The target is the Bacillota protein annotated as "transcription activator effector binding".

Target sequence: MIESGKEFIMENVLSLRKKMTQKELDNQLEKIGEFLQNNGATQAGPIVTVTFGIETKEREPLLDMEILVPMDKELELSGDYVFKPLFRITNAVYARHKGNPADLQRTYNEMILFIQENNLQQITVGYNVLINEPMPGLTLDDMIIDVYIGINPNIL

Starting nanobody, numbered sequentially like the target: QVQLQESGGGLVQAGGSLRLSCTTSGLTSSINVYSWFRQAPGEEREFVGAIDGEDGSTDYADSVKGRFTISRDNAKNTFYLQMNSLKTEDTAVYYCAAWKAGEYPFAGVTYYWGQGTQVTVSS

Backbone model:
């Protein structure tokens, strides 16, 4: 079911923006987890990923991505990690994707059609909220990803 | 549905040659990259080589460069891995793969994988 007028908010966010392969993404997620543990912090909610572009002339796809990790407290960040006190998506079109992330194109196709059919104006890229993360006993086919696309709130 | 199927694996003596085939079916649009990966027991899957779906340019892992060659036959919907001067360390399950970037980059890429074929290089 596709819904409009949805909101998503996270506080104390660790942000990493980098061009990555899938293996590099997995490594970065692991490093972020270790960094939080070593600094006495914990993940306070779902991880959000955003892909802004894909370079297709590489040995493997190179994704221009941002990883957003909500923390239970503010930390002093350095290097490639940027602190965002607030991450907010307002007035969004929302859908829940159930199943393998490889099928996300279908969910996005439906959301873009909904946006077009309702004469809405997309003002953000899509945000993937990883509701459950891969873990022992959970396959990729069991994943739940909430997708948000920001919409211009102006009627005119 | 897109399906990839490997064939041509088997037992070969070191110094020998073997040709793997990957037959693709259900493709209705262009693929960005066709590739080969391999996985030895107890190791992570590693990149072997790739061929660009549009311009045919190739890329290879350093461990196989000069010995392995990737090619395509569009008429047969098949791409190949020619393996020459085989070494015992080339023993692995070989997987063919393909990936395509869709219209929406925020949905990521679509990967297609074969089931794998065993290559065993004996001394």

All structures and outcomes here are computer predictions, not measurements.

Round 1 tries D59A, removing a CDR2 aspartate that forms a salt bridge with the target's R59. Predicted binding is far weaker, and the model finds no reliable pose. Alanine cannot pair with arginine, so this charge pair is probably an important anchor.

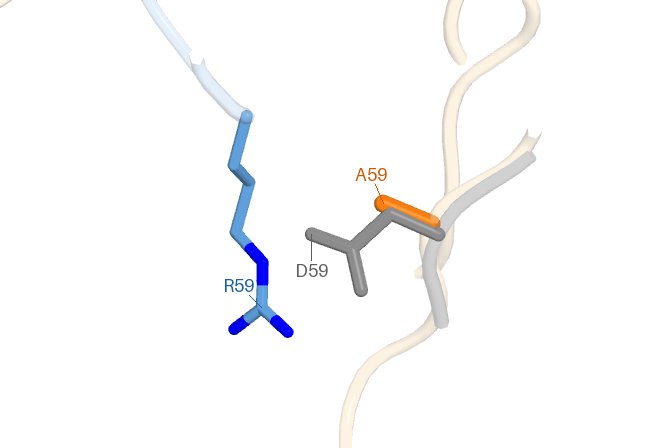
D59A overlaid on the earlier pose near target R59, with the old side chain gray, the new one orange and target residues blue. Throughout, dashed lines are the polar contacts of just the one model drawn; the description keeps to bonds found in a majority of the models.

Round 2 makes F106S in CDR3, where phenylalanine rests against target V125. The design ranks better and becomes the incumbent. Serine hydrogen-bonds to the backbone of target T51 and G126 and lies against Y108, while its own backbone bonds to N128. The site seems to reward a side chain that can engage exposed backbone groups, which a phenyl ring cannot.

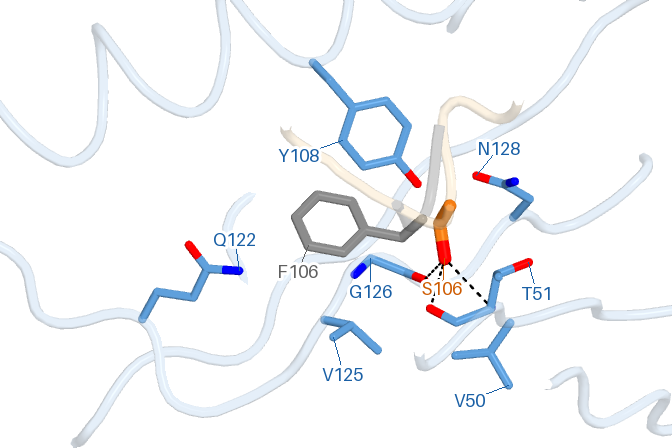
F106S with target T51, Y108, V125, G126 and N128.

Round 3 tests D55N/Y104L. In CDR2, D55 pairs with target K57, while Y104 in CDR3 lies against target Y108, N109 and I112. Computed binding drops sharply. Asparagine only grazes K57, leucine loses N109, and the binder's D52 also gives up a salt bridge to K57. Lost charge pairing may contribute, though neither replacement is tested alone.

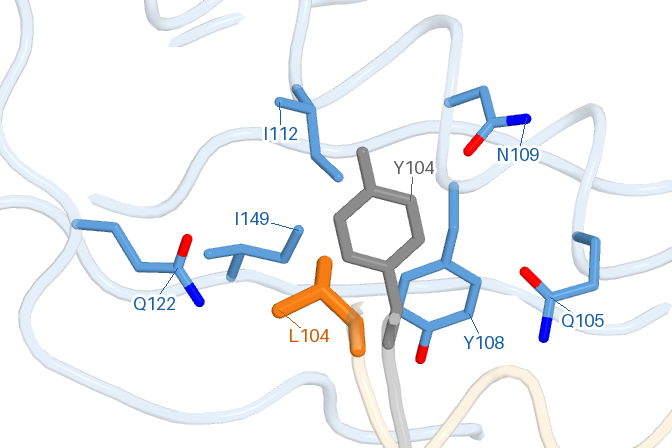
Y104L with target Y108, N109 and I112.

In round 4, N32S/D55R changes a CDR1 asparagine touching target T56, along with the aspartate paired with K57. The variant comes out behind in the prediction. Neither new residue holds a steady contact, and the binder's D52 again loses K57. An arginine facing a lysine may well be repelled.

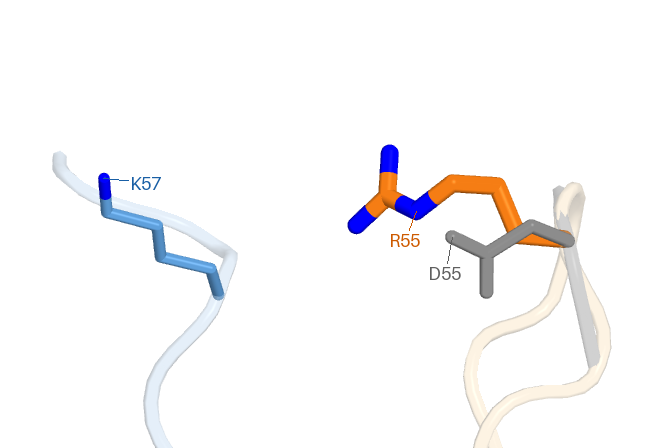
D55R near target K57, with the old binder overlaid on the new pose.

Round 5 brings S106T/V109Y, altering the serine bonded to the target backbone and a CDR3 valine that contacts target I54 and P61. It ranks far worse, with no dependable pose. Threonine keeps a hydroxyl but adds a methyl branch that might crowd the site, although its effect cannot be separated from the tyrosine's.

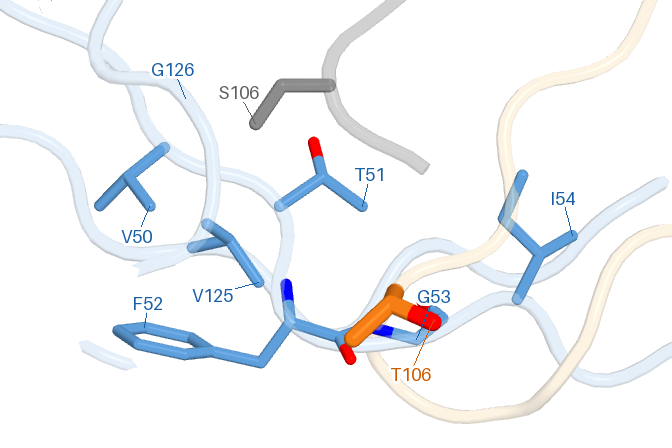
S106T overlaid on the earlier pose near target T51, V125 and G126.

Round 6 is W99Y/V109W. The CDR3 tryptophan spans target T56, E60 and P61, and V109 meets P61 too. The modelled interaction gets much weaker, and no convincing complex emerges. Shrinking one side chain while enlarging the other may spoil their shared fit around the proline.

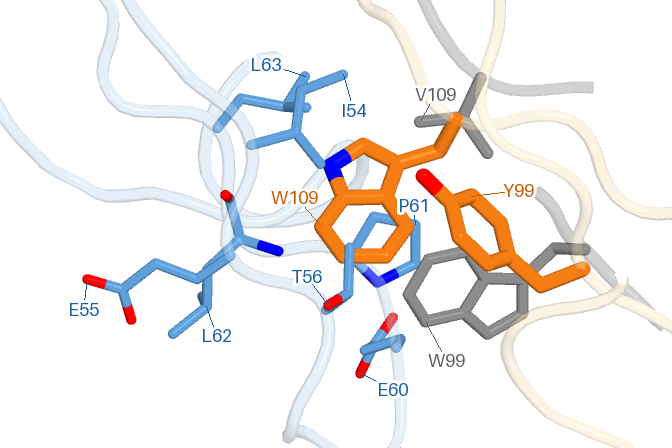
W99Y/V109W overlaid on the earlier pose near target I54, T56, E60 and P61.

Round 7 combines W99Y/G102T/S106F. Besides the tryptophan on target P61 and the backbone-bonding serine, it replaces a glycine that brushes target Q105. The result ranks far worse and has no trustworthy pose. Restoring phenylalanine undoes the gain of round 2, but the other replacements may add to the loss.

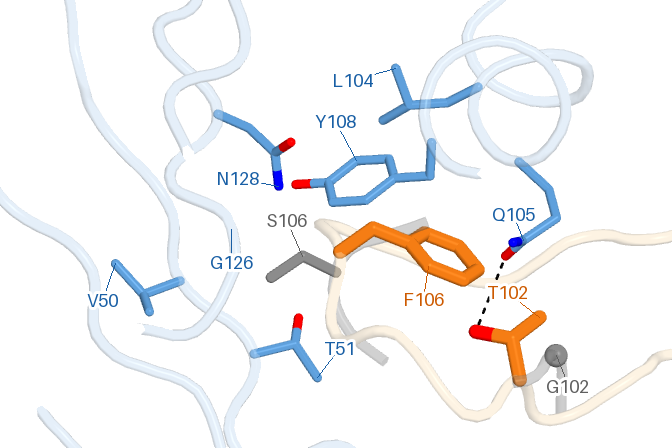
G102T and S106F with target T51, Q105, Y108 and G126.

Round 8 introduces D52Y/Y104R/P105R. D52 pairs with target K57, Y104 leans on the helix carrying target Y108, and P105 covers the target strand from T51 to I54. Predicted binding falls steeply, leaving the placement uncertain. Possible causes include the lost acid, the lost proline rigidity and two long cations against largely uncharged surfaces.

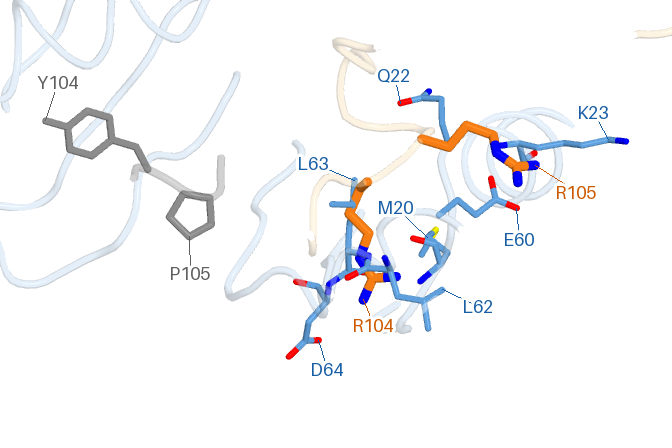
Y104R/P105R overlaid on the earlier pose near target Q22, K23, E60 and D64.

In round 9, D52E/W99N lengthens the acid facing target K57 and replaces the ring on target T56, E60 and P61. It comes out far behind in the prediction, without a settled pose. Glutamate preserves the charge, so losing tryptophan's broad surface looks the likelier cause.

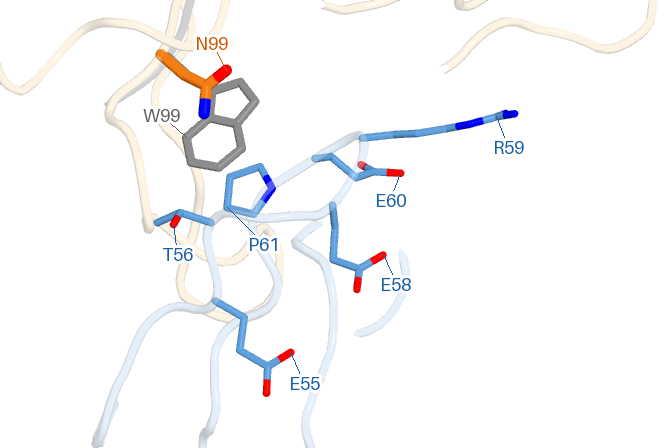
W99N overlaid on the earlier pose near target T56, E60 and P61.

Round 10 tries D52E/P105W/S106V, changing the partner of target K57, the proline on the target strand and the serine bonded to target T51 and G126. Computed binding goes down heavily, and the model cannot place the binder reliably. Valine has no hydroxyl to offer, and tryptophan may be too large for the proline's spot.

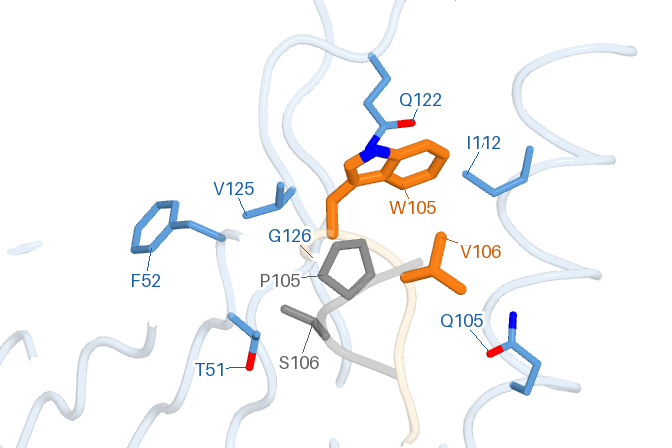
P105W/S106V overlaid on the earlier pose near target T51, F52, V125 and G126.

Round 11 makes S106M alone, replacing that same hydrogen-bonding serine. The design ranks worse. Methionine contacts target Y108, V125 and G126 and keeps the backbone bond to N128, but both side-chain hydrogen bonds disappear. A long side chain can evidently be accommodated, yet nonpolar contact seems a poor substitute for those bonds.

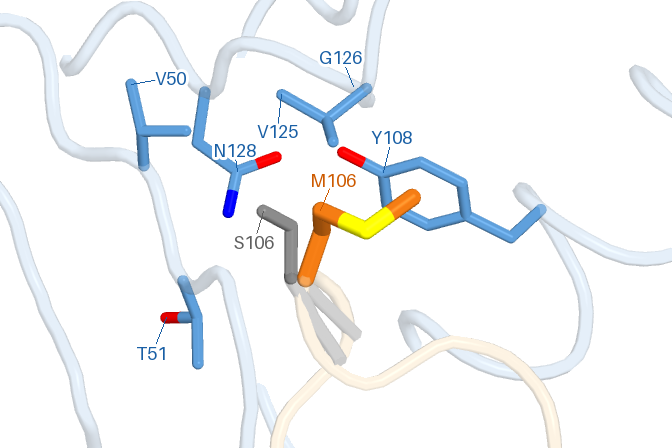
S106M with target T51, Y108, V125, G126 and N128.

Round 12 pairs G102M/Y104N. The glycine skims target Q105, and the tyrosine touches target Y108, N109 and I112. Predicted binding is stronger, making this the incumbent. Methionine settles against Q105, while asparagine retains only Y108. Elsewhere, the binder's V33 and A50 reach target R59 and W99 bonds to its backbone, though the binder's N32 and D52 lose their grip on T56 and K57. The gain may come from this reseating as much as from either side chain.

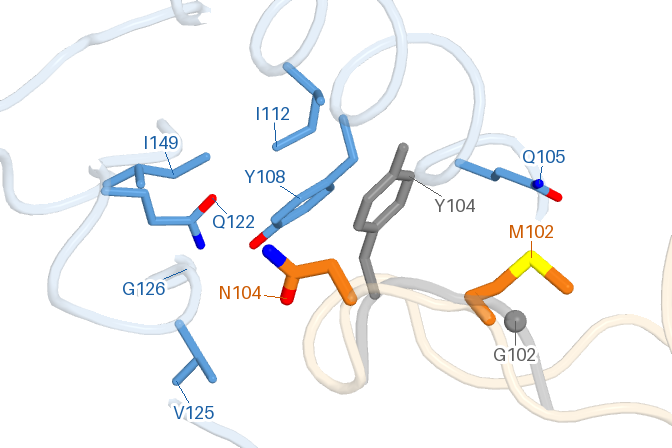
G102M/Y104N with target Q105, Y108 and I112.

Round 13 tests P105V/A107N/Y111L in CDR3. The proline covers target T51 to I54 and V125, the alanine sits against target Q105 and Y108, and the tyrosine grazes target P61. The modelled interaction weakens greatly, with no credible pose. Losing proline could loosen the loop, or asparagine could crowd the helix.

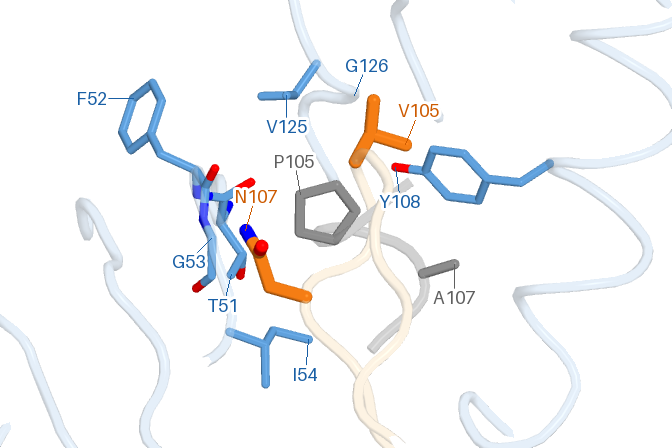
P105V/A107N overlaid on the earlier pose near target T51, I54, Y108 and V125.

Round 14 makes N32R/S106E/V109Y. N32 now hardly reaches target T56, S106 bonds to target T51 and G126, and V109 touches target I54 and P61. This variant comes out ahead in the prediction and takes over as incumbent. Arginine hydrogen-bonds to the backbone of target I54, glutamate keeps the bonds to G126 and N128, and tyrosine covers P61 and L63. The binder's E103 and N104 also gain hydrogen bonds to target Q105.

The added polar contacts plausibly help, but no single replacement can take the credit. Since Y109 is tolerated here, suspicion for round 5 shifts toward threonine, although the surrounding residues differ.

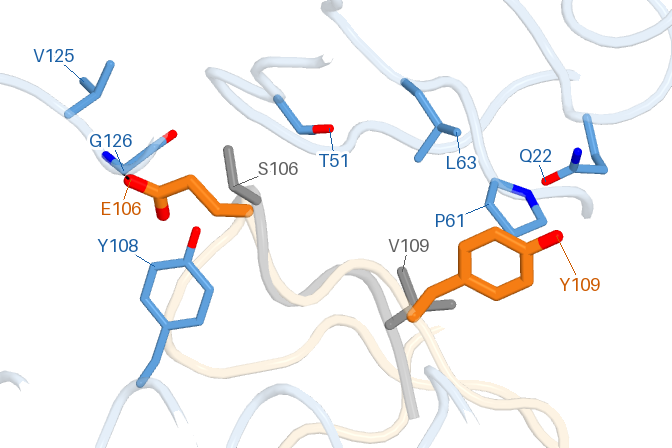
S106E/V109Y with target P61, L63, Y108 and G126.

Round 15 is N104H/Y109S. The asparagine bonds to target Q105 and touches Y108, while the tyrosine lies over target P61 and L63. It ranks much worse, and no firm pose results. Serine is probably too small to cover that nonpolar patch, and histidine may not reproduce the amide's bonding geometry.

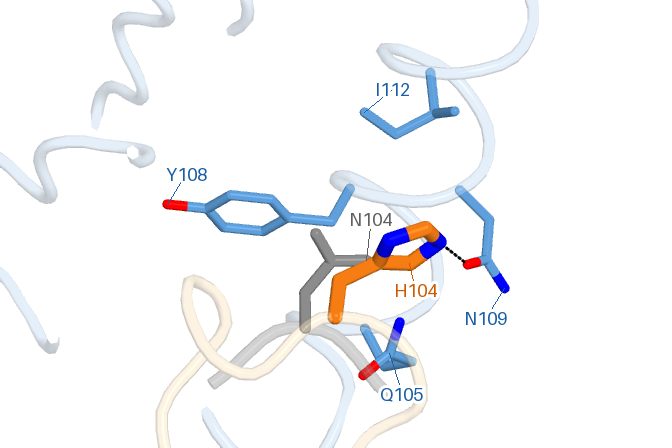
N104H with target Q105, Y108, N109 and I112.

Round 16 brings W99F/T110V. Tryptophan contacts target I54, T56, E60 and P61 and bonds to the R59 backbone, while the threonine just brushes target A102. Computed binding goes far down. Valine rests on A102, and phenylalanine touches I54, P61 and L63 but loses T56, E60 and the hydrogen bond. The binder's V33 and A50 also leave target R59. The missing indole, with its breadth and NH donor, is the likelier cause.

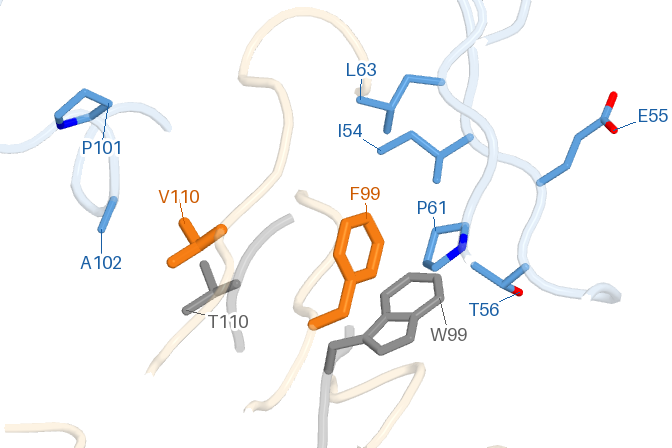
W99F/T110V with target I54, T56, P61, L63 and A102.

Round 17 tries E103N/G108V/Y111F. The backbone of E103 bonds to target Q105, G108 lightly touches target I54, and Y111 hydrogen-bonds to target E60. Predicted binding is much weaker, and the pose is unreliable. Phenylalanine lacks tyrosine's hydroxyl and valine may strain the loop, but the effects cannot be untangled.

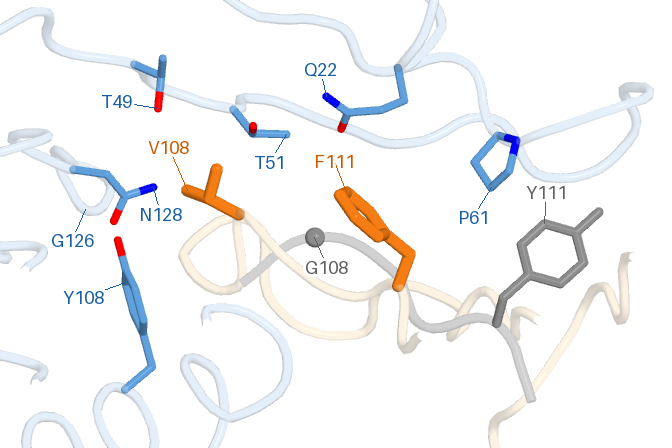
G108V/Y111F with target Q22, T51, P61 and Y108.

The best design is the incumbent from round 14, carrying N32R/G102M/Y104N/S106E/V109Y. It ranks far better than the start, and its interface is predicted with confidence.

Final sequence: QVQLQESGGGLVQAGGSLRLSCTTSGLTSSIRVYSWFRQAPGEEREFVGAIDGEDGSTDYADSVKGRFTISRDNAKNTFYLQMNSLKTEDTAVYYCAAWKAMENPEAGYTYYWGQGTQVTVSS

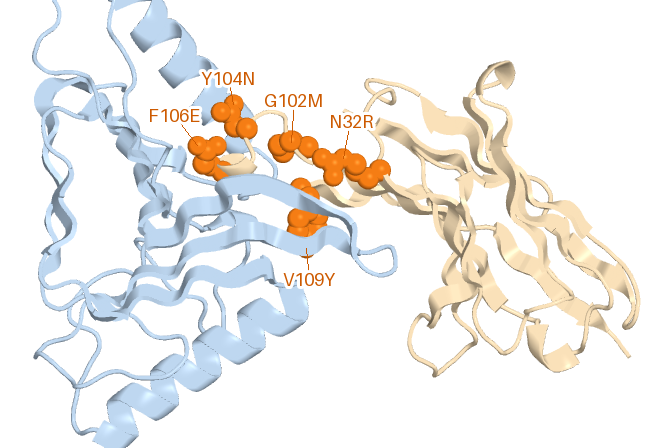
The final complex, with the target pale blue, the binder pale orange and side chains that differ from the start as orange spheres.

The predictions favor a binder that holds target R59 with an aspartate at 59, surrounded by V33, F47 and A50. They favor tryptophan at binder position 99 and tyrosine at 109 over the target surface around P61, with Y111 bonding to target E60 and R32 reaching the backbone of target I54. Binder position 106 does best with a side chain that hydrogen-bonds to the backbone of target G126, as serine and glutamate do. Around target Q105, the preferred design offers methionine at 102, an amide at 104 and a small alanine at 107, while its P105 rests on the target strand.

The clearest things to avoid, by these predictions, are removing the binder's D59 charge and putting a nonpolar residue at 106. Every variant that replaces the binder's D55, W99 or P105 also ranks worse, though always alongside other replacements, so the case for keeping them is less direct.